# Design review: a minibinder for a Nocardioides EVE domain-containing protein

Target, an EVE domain-containing protein from Nocardioides: MATTIDEGNLGAWLLKCNPAVYDLRAAVDAGVDYVDSWSVRPGYRAEMMAPGQKAVLWVSGDGTRMARGIWGVGWVRGRVRPADAEGAGFWTDQGARRSVRMAIALWIPVLAEPVTVKEIRAAGVTDLEVLRMPQGSNPSWISQAQLAVLEHLLPEWPTEPRGSAK

Starting binder, 76 residues: MSELERRFRRIVENLAERHRRALAESGAEDLVAVYIVHLNGERYRVVIDLDENTGRVYRILRGSVELVYRQRLPRR

Here is the predicted structure of the unmutated complex.
């Protein structure tokens, strides 16, 4: 059953990072404290994304580089816009970088310890879109009902420091 | 070992036994269990992983999660 996302059911946007495509570990080691943007597919979801909505950073892939799961919780900072090339040094698949893309401004601090897929499933959340449709494009999402359970595992959503805005 | 670490050890060992018992009764393959524990005004996520035989305690904070205790669990 396809569910249309709206204000009544949206808990948080979910931005997928495949470490085989974007080397998040290398970015963090290089001093990236938070994710400030991510590529999204044009469409109604991207056009719904707006400042003040919750967002999570999800690490996908086969789990060998980084455990699969939530590696950040934070906020959407702006509306969708045409993508630029910032962060290009951390992409491991240059073909993915070359695609025509839209970008969404974010503030998602990267967690030192993830909430893993194993932990999410153990908490009873087994039906996330990212788990059912791993081939799907960004953004994915977490419903309000799913988020209500996940918030037991997640940190309290952080407050963006005033001086961090660009 | 600090008093807090001694308390974490007891919590992990008790929850590991609880999870083993639950698996034996249910017949399920849920080898990982997650528990939320409140202690001294703080919230902790305790992860019992019987697949990897580990117990971990994470302190849950605003905007962050810290690993504060880890131990190996017996196989069986």
């Amino acid at each position: 059953m396809a569910t249309t996302i709206d204000e009544g059911n949206l808990g948080a946007w979910l931005l997928k990072c495949n470490p085989a495509v974007y080397d998040l570990r290398a970015a963090v080691d290089a001093g990236v404290d938070y994710v400030d943007s991510w590529s999204v597919r044009p469409g109604y979801r991207a056009e719904m994304m707006a400042p003040g909505q919750k967002a999570v950073l999800w690490v996908s892939g086969d789990g060998t580089r980084m455990a699969r799961g939530i590696w950040g919780v934070g906020w959407v900072r702006g509306r969708v816009r045409p993508a630029d090339a910032e962060g290009a040094g951390f992409w491991t698949d240059q073909g993915a970088r070359r695609s025509v893309r839209m970008a969404i401004a974010l503030w998602i601090p990267v967690l030192a310890e993830p909430v893993t897929v194993k932990e999410i499933r153990a908490a009873g959340v087994t039906d996330l879109e990212v788990l059912r449709m791993p081939q799907g494009s960004n953004p994915s999402w977490i419903s309000q009902a799913q988020l209500a359970v996940l918030e037991h595992l997640l940190p309290e959503w952080p407050t963006e420091p005033r001086g961090s805005a660009k | 070992m600090s008093e807090l670490e001694r308390r974490f050890r007891r919590i992990v060992e008790n929850l590991a036994e609880r999870h083993r018992r639950a698996l034996a009764e249910s017949g399920a393959e849920d080898l990982v269990a997650v528990y939320i524990v409140h202690l001294n005004g703080e919230r902790y996520r305790v992860v019992i992983d019987l697949d990897e035989n580990t117990g971990r305690v994470y302190r849950i904070l605003r905007g962050s999660v810290e690993l504060v205790y880890r131990q190996r669990l017996p196989r069986r």

The site comprised a target helix bearing Lys118 and Glu119, the loop before it around Glu113, and a stretch running from helical His152 and Leu153 into a loop through Pro158. The starting binder met it with four strands and their connecting loops. Throughout, residues numbered above 100 belong to the target.

All structures and binding effects described here came from computation, not measurement. Each trial modified the incumbent, meaning the best design up to that point, and was compared with it.

## The sheet's margins and the target's Glu156 loop

Trial 1 combined p.Val32Ile and p.Arg62His. The binder's Val32 had rested against the target's Lys118, while Arg62 had lain along Glu156 and Pro158, forming a salt bridge with Glu156 and a hydrogen bond to the Trp157 backbone. Carrying both changes, the binder was predicted to attach less firmly, and no reliable pose emerged. Histidine is shorter than arginine and mostly uncharged, so it may have failed to keep the salt bridge, but the bulkier residue at 32 could also have contributed.

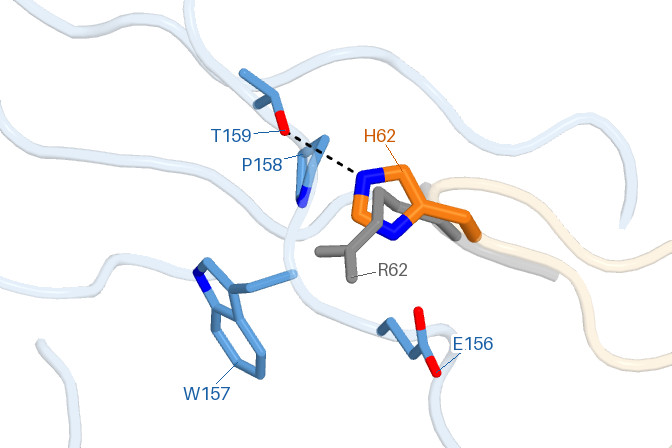
The p.Arg62His change beside target Glu156, Trp157, Pro158 and Thr159, with the old side chain gray, the new one orange and target residues blue, as in all close-ups. Here and below, any dashes link polar atoms that lie close in one sampled model; the text counts only contacts that most of the models share.

Trial 2 introduced p.Glu52Tyr, p.Gly63Ser and p.Val65Trp. In the incumbent, Glu52 paired with the target's Lys118, Gly63 hydrogen-bonded backbone to backbone with Glu156, and Val65 leaned on Pro155. With these changes present, the binder's hold was expected to loosen greatly. The variant could not be placed with confidence. Losing a charge and crowding strand 4 were both plausible causes.

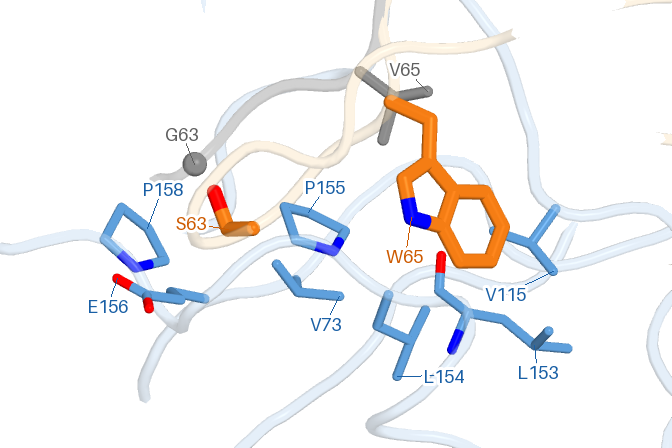
The p.Val65Trp and p.Gly63Ser changes, laid onto the incumbent's pose, near target residues including Leu154, Pro155, Glu156 and Pro158.

Trial 3 made the single change p.Arg43Asn, at a strand 2 residue that only grazed the target's Glu156. It was expected to weaken the complex, and the binder's placement became uncertain. So faint a contact did not explain the result, although a long, positive side chain may suit this acidic neighbourhood.

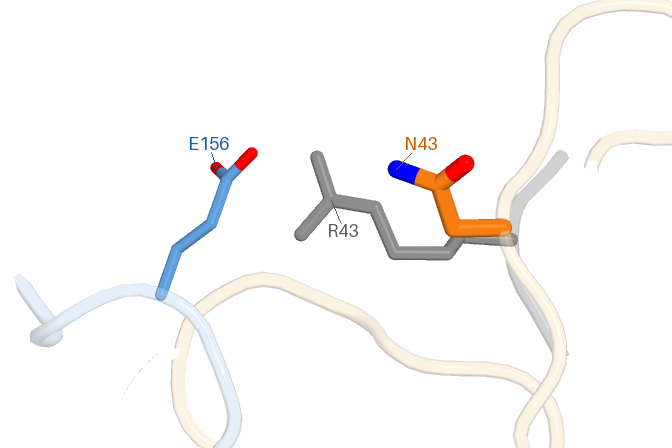
The p.Arg43Asn change near target Glu156.

## The face opposite the target's Glu113

Trial 4 tested p.Tyr58Ile on strand 3, where the tyrosine ring had lain against the target's Glu113. Set against the incumbent, the variant was predicted to bind better, and it took over. Ile58 kept the contact with Glu113, while the binder's Arg56 gained salt bridges to Glu113 and Glu119 and its Ile60 settled against Pro155. Removing the ring probably gave Arg56 room to reach the acids, and a β-branched residue also suits a strand.

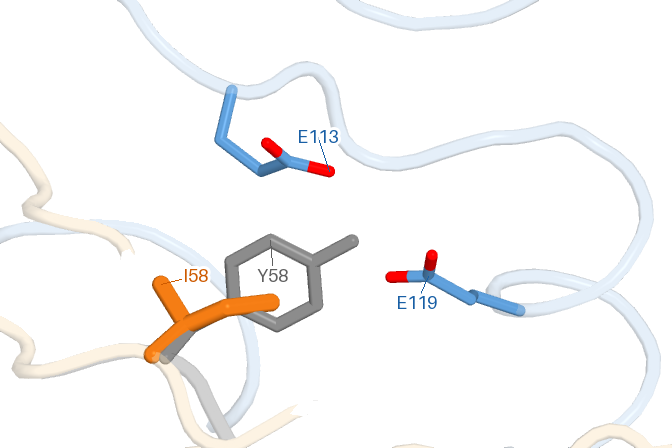
The p.Tyr58Ile change with target Glu113 and Glu119.

Trial 5 paired p.Ile36Thr with p.Ile58Lys. The binder's Ile36, on strand 1, had touched the target's His152, and Ile58 had touched Glu113. Modelling indicated a much weaker interface, with no dependable pose. Both changes replaced nonpolar packing with a polar group, which may have been the cost, though their shares could not be separated.

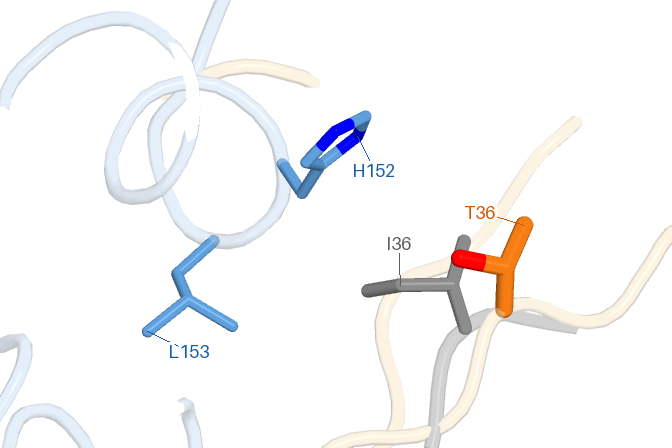
The p.Ile36Thr change, laid onto the incumbent's pose, beside target His152 and Leu153.

Trial 6 brought together p.Arg43Asn, p.Arg45Val and p.Ile58Arg. By then the binder's Arg43 hydrogen-bonded to the target's Leu154 backbone. Arg45 bonded to the backbones of Pro114 and Leu153, lay against Leu153 and paired with Glu119, while Ile58 rested on Glu113. Following these changes, the binder was predicted to bind less tightly.

Asn43 made no lasting contact, and Val45 kept only the packing against Leu153. Arg58 formed salt bridges with Glu113 and Glu119 and bonded to the Pro114 backbone, and Ile60 gained contact with Leu154. The new arginine thus assumed part of Arg45's role, but apparently not enough to offset the lost bonds to the Leu153 and Leu154 backbones.

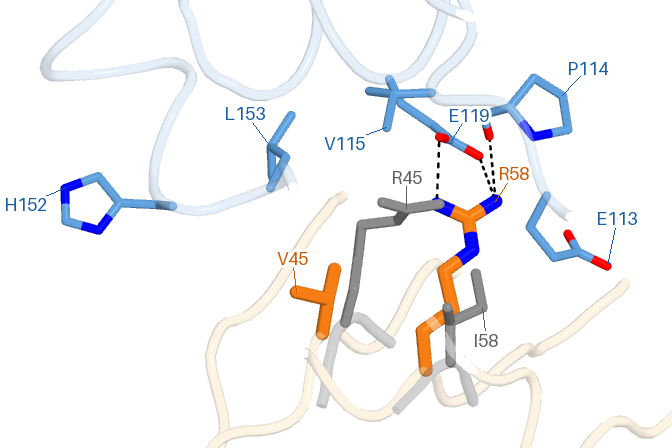
The p.Arg45Val and p.Ile58Arg changes among target Glu113, Pro114, Val115, Glu119, His152 and Leu153.

Trial 7 comprised p.Gly55Ala, p.Val65Thr and p.Arg72Glu. Of the old binder residues, only Val65 touched the target consistently, at Glu113 and Pro155. With all three changes, the binder was predicted to attach more firmly, and this became the incumbent.

Thr65 retained the packing and added a hydrogen bond to the Glu113 backbone, although the binder's Leu61 lost its backbone bond to Glu156. Threonine offers a hydroxyl within roughly valine's shape, which seems well suited to an exposed target backbone. Ala55 and Glu72 stayed clear of the target but could have acted through the binder's fold or charge, so the gain belonged to the set.

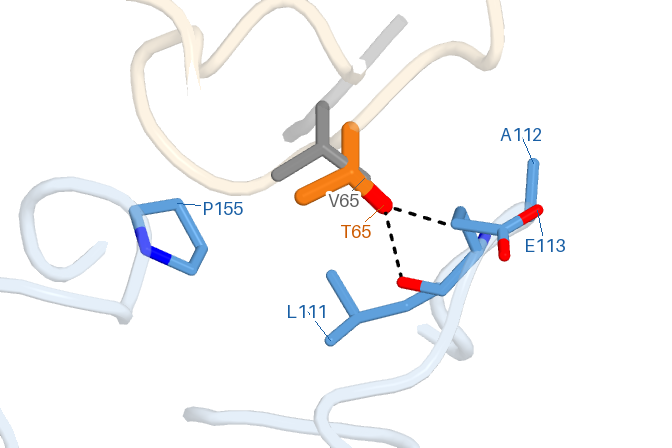
The p.Val65Thr change beside target Leu111, Ala112, Glu113 and Pro155.

## Along the target's His152 to Pro158 stretch

Trial 8 applied p.Asp30Gln and p.Ile60Leu. The binder's Asp30 sat in a loop without a stable target contact, and Ile60, on strand 3, lay against Pro155. With this pair in place, the hold was expected to tighten, and both changes were carried forward.

Leu60 rested against Leu154 instead, and Gln30 brushed Arg121 and Ala122. Elsewhere in the binder, Ile36 packed against His152, Arg43 bonded to the His152 backbone, and Leu61 recovered its backbone bond to Glu156. Leucine's different branching may have seated the sheet better along this stretch, though neither change was tested alone.

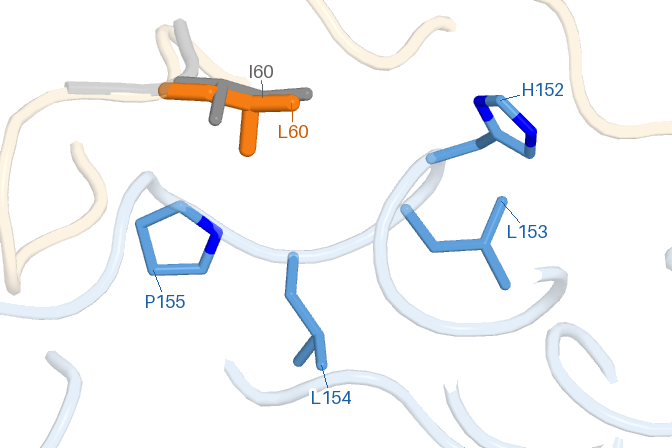
The p.Ile60Leu change with target His152, Leu153, Leu154 and Pro155.

Trial 9 joined p.Arg56Gln to p.Gly63Asp. The binder's Arg56 had bridged the target's Glu113 and Glu119, and Gly63 had bonded to the Glu156 backbone. The pair was expected to weaken the complex severely.

Gln56 no longer engaged the target, and Asp63 lay against Pro158 without glycine's backbone bond. Arg62 picked up a backbone bond to Glu156 but lost its packing there and its bond to Trp157. Leu60 reached Leu153, while Ile36 left His152. Removing a positive charge and adding a negative one probably suited this acidic surface poorly, and a side chain at 63 may have displaced the turn.

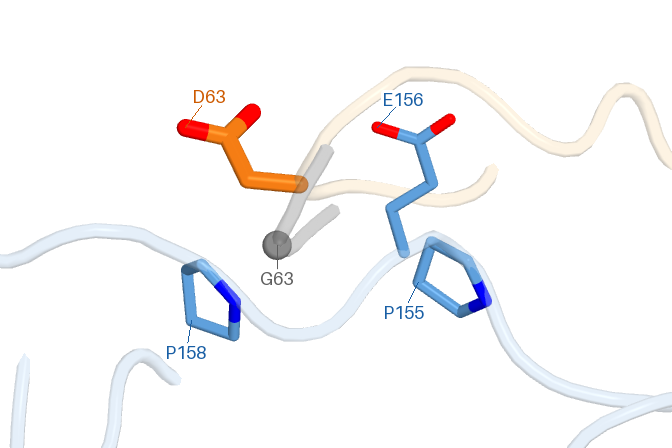
The p.Gly63Asp change near target Pro155, Glu156 and Pro158.

## The target's Lys118 and Glu119 helix

Trial 10 consisted of p.Asn14Arg, p.Asp51Glu and p.Glu52Asp. The binder's Asn14, in helix 1, had no persistent target contact, whereas Asp51 and Glu52 each paired with Lys118. Predicted binding was about equal to that of the incumbent, which stayed. Both swapped acids kept their salt bridges, and Arg14 remained out of contact. A loop facing a flexible lysine could apparently tolerate either acid length.

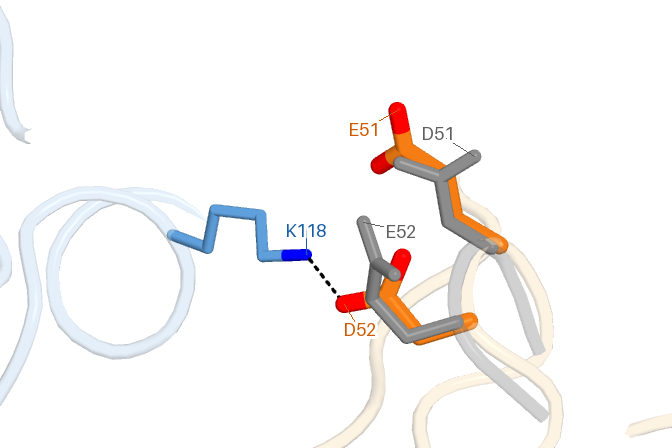
The p.Asp51Glu and p.Glu52Asp changes beside target Lys118.

Trial 11 made p.Arg45Tyr alone. The binder's Arg45, on strand 2, had bonded to the Pro114 and Leu153 backbones, lain against Val115 and Leu153, and formed a salt bridge with Glu119. In the model, the change weakened the interface sharply.

Tyr45 bonded to the Pro114 backbone and to Glu119, and packed against Glu119 and Leu153. The binder's Val34 gained contacts with Ala122 and Ala123, and Arg43 bonded to the Glu151 backbone. However, the salt bridge, the Leu153 backbone bond and the Val115 contact were gone. A neutral hydroxyl was probably a poor substitute for a charged group that can donate hydrogen bonds in several directions.

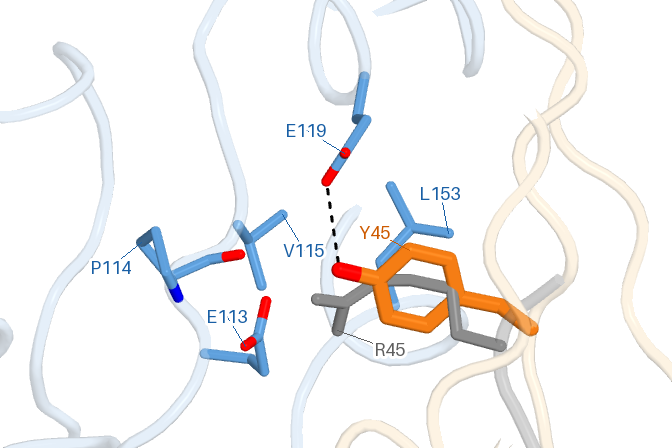
The p.Arg45Tyr change among target Glu113, Pro114, Val115, Glu119 and Leu153.

Trial 12 combined p.Val32Lys and p.Val47Asn. The binder's Val32 had rested on the target's Lys118 and Ala122, and Val47 on Glu119. After these changes, the binder was predicted to bind far less tightly.

Asn47 gained a hydrogen bond to Glu119, but Lys32 placed a positive charge next to Lys118, and the binder's Asp49, Asp51 and Glu52 all lost their salt bridges to that lysine. Repulsion may have pushed Lys118 out of its acidic cradle, although a contribution from Asn47 could not be excluded.

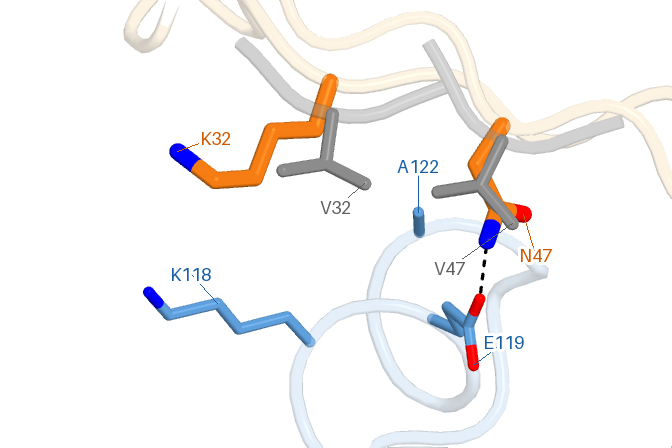
The p.Val32Lys and p.Val47Asn changes with target Lys118, Glu119 and Ala122.

## Across the binder's strands

Trial 13 introduced p.Asp49Glu, p.Thr65Gly and p.Glu66Met. The binder's Asp49 had paired with Lys118, Thr65 had bonded to the Glu113 backbone while touching Glu113 and Pro155, and Glu66 had skimmed Glu113. Carrying these changes, the binder was expected to attach much less firmly.

Neither Glu49 nor Met66 held a target contact, Gly65 only brushed its surroundings, and Leu61 lost its backbone bond to Glu156. Glycine likely left a gap and loosened strand 4. Acid length may also matter more at strand position 49 than in the adjoining loop.

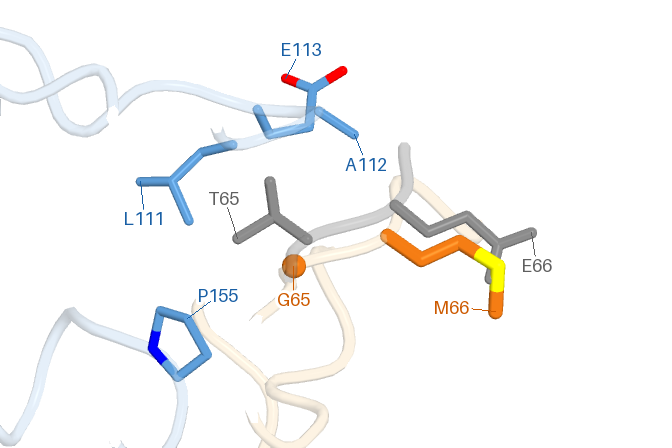
The p.Thr65Gly and p.Glu66Met changes near target Leu111, Ala112, Glu113 and Pro155.

Trial 14 tested p.His38Glu with p.Leu61Met. The binder's His38 had no regular target contact, and Leu61 bonded through its backbone to Glu156. The predicted hold stayed about the same, and the incumbent remained. Glu38 did not engage the target, Met61 only lightly touched Pro155 and Glu156, and Arg43 lost its bond to the His152 backbone. That bond and the one from position 61 seemed dispensable, as trial 7 had already suggested for the latter.

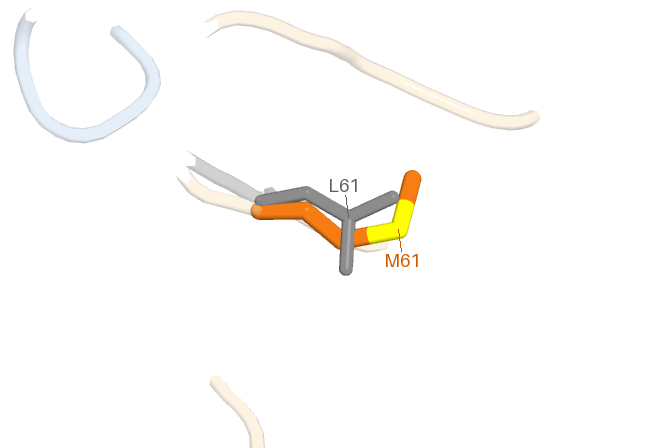
The p.Leu61Met change, with no target residue near enough to be drawn.

Trial 15 grouped p.Arg45Tyr, p.Gly63Ala and p.Leu67Ala. The binder's Arg45 had linked the target's Pro114, Val115, Glu119 and Leu153, Gly63 had bonded to the Glu156 backbone, and Leu67 had lain against Glu113. The group was expected to weaken the complex greatly, and it yielded no trustworthy pose. Since p.Arg45Tyr had been very costly by itself, the result said little about either alanine.

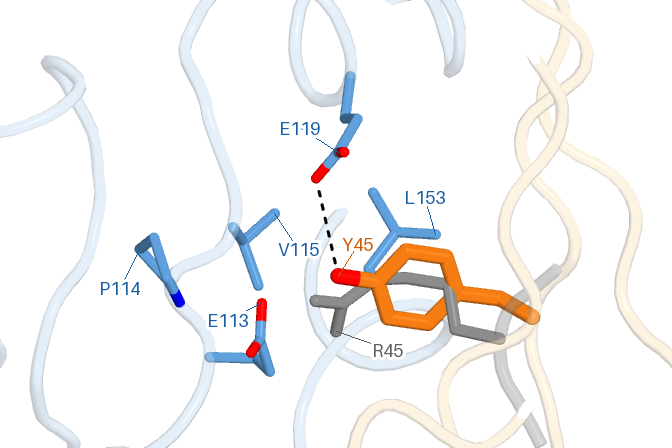
The p.Arg45Tyr change shown with target Glu113, Pro114, Val115, Glu119 and Leu153.

## The interface as a whole

The best design overall came from trial 8 and carried p.Asp30Gln, p.Gly55Ala, p.Tyr58Ile, p.Ile60Leu, p.Val65Thr and p.Arg72Glu. It was predicted to bind far better than the start, with a confidently modelled interface.

Final binder: MSELERRFRRIVENLAERHRRALAESGAEQLVAVYIVHLNGERYRVVIDLDENTARVIRLLRGSTELVYRQELPRR

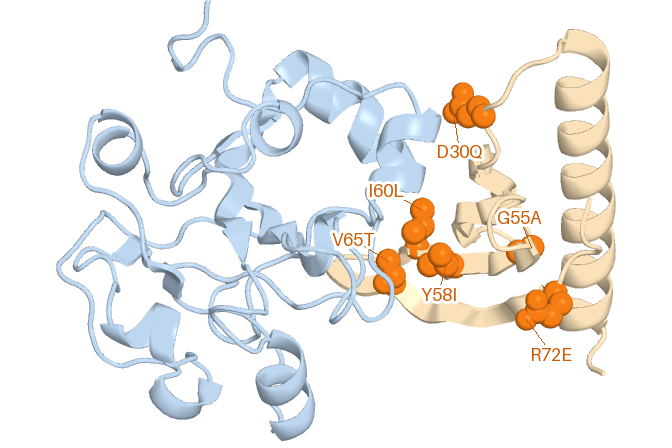
The final complex, with the target pale blue, the binder pale orange and the side chains that differ from the start as orange spheres.

The predictions favored binder arginines facing the target's acids and exposed backbone. Single changes supported Arg45, between Glu119 and the Pro114 and Leu153 backbones, and Arg43, beside the His152 to Leu154 backbone. Arg56, at Glu113 and Glu119, and Arg62, at Glu156, had support only from combined changes. Around the target's Lys118, the favored arrangement was acidic, with aspartate at binder position 49 and either acid at 51 and 52.

Between these charges, the predictions favored aliphatic packing from the binder's Val32, Val34, Ile36, Val47, Ile58, Leu60 and Leu67, with the most direct evidence for isoleucine over tyrosine at 58. Along strand 4, they favored glycine at 63 and threonine at 65, each bonding to target backbone.

The clearest changes to avoid were tyrosine at 45 and asparagine at 43. Also disfavored, though only in combination, were a positive charge beside Lys118, polar replacements at 36, 47 or 58, tryptophan or glycine at 65, and every side chain tried at 63.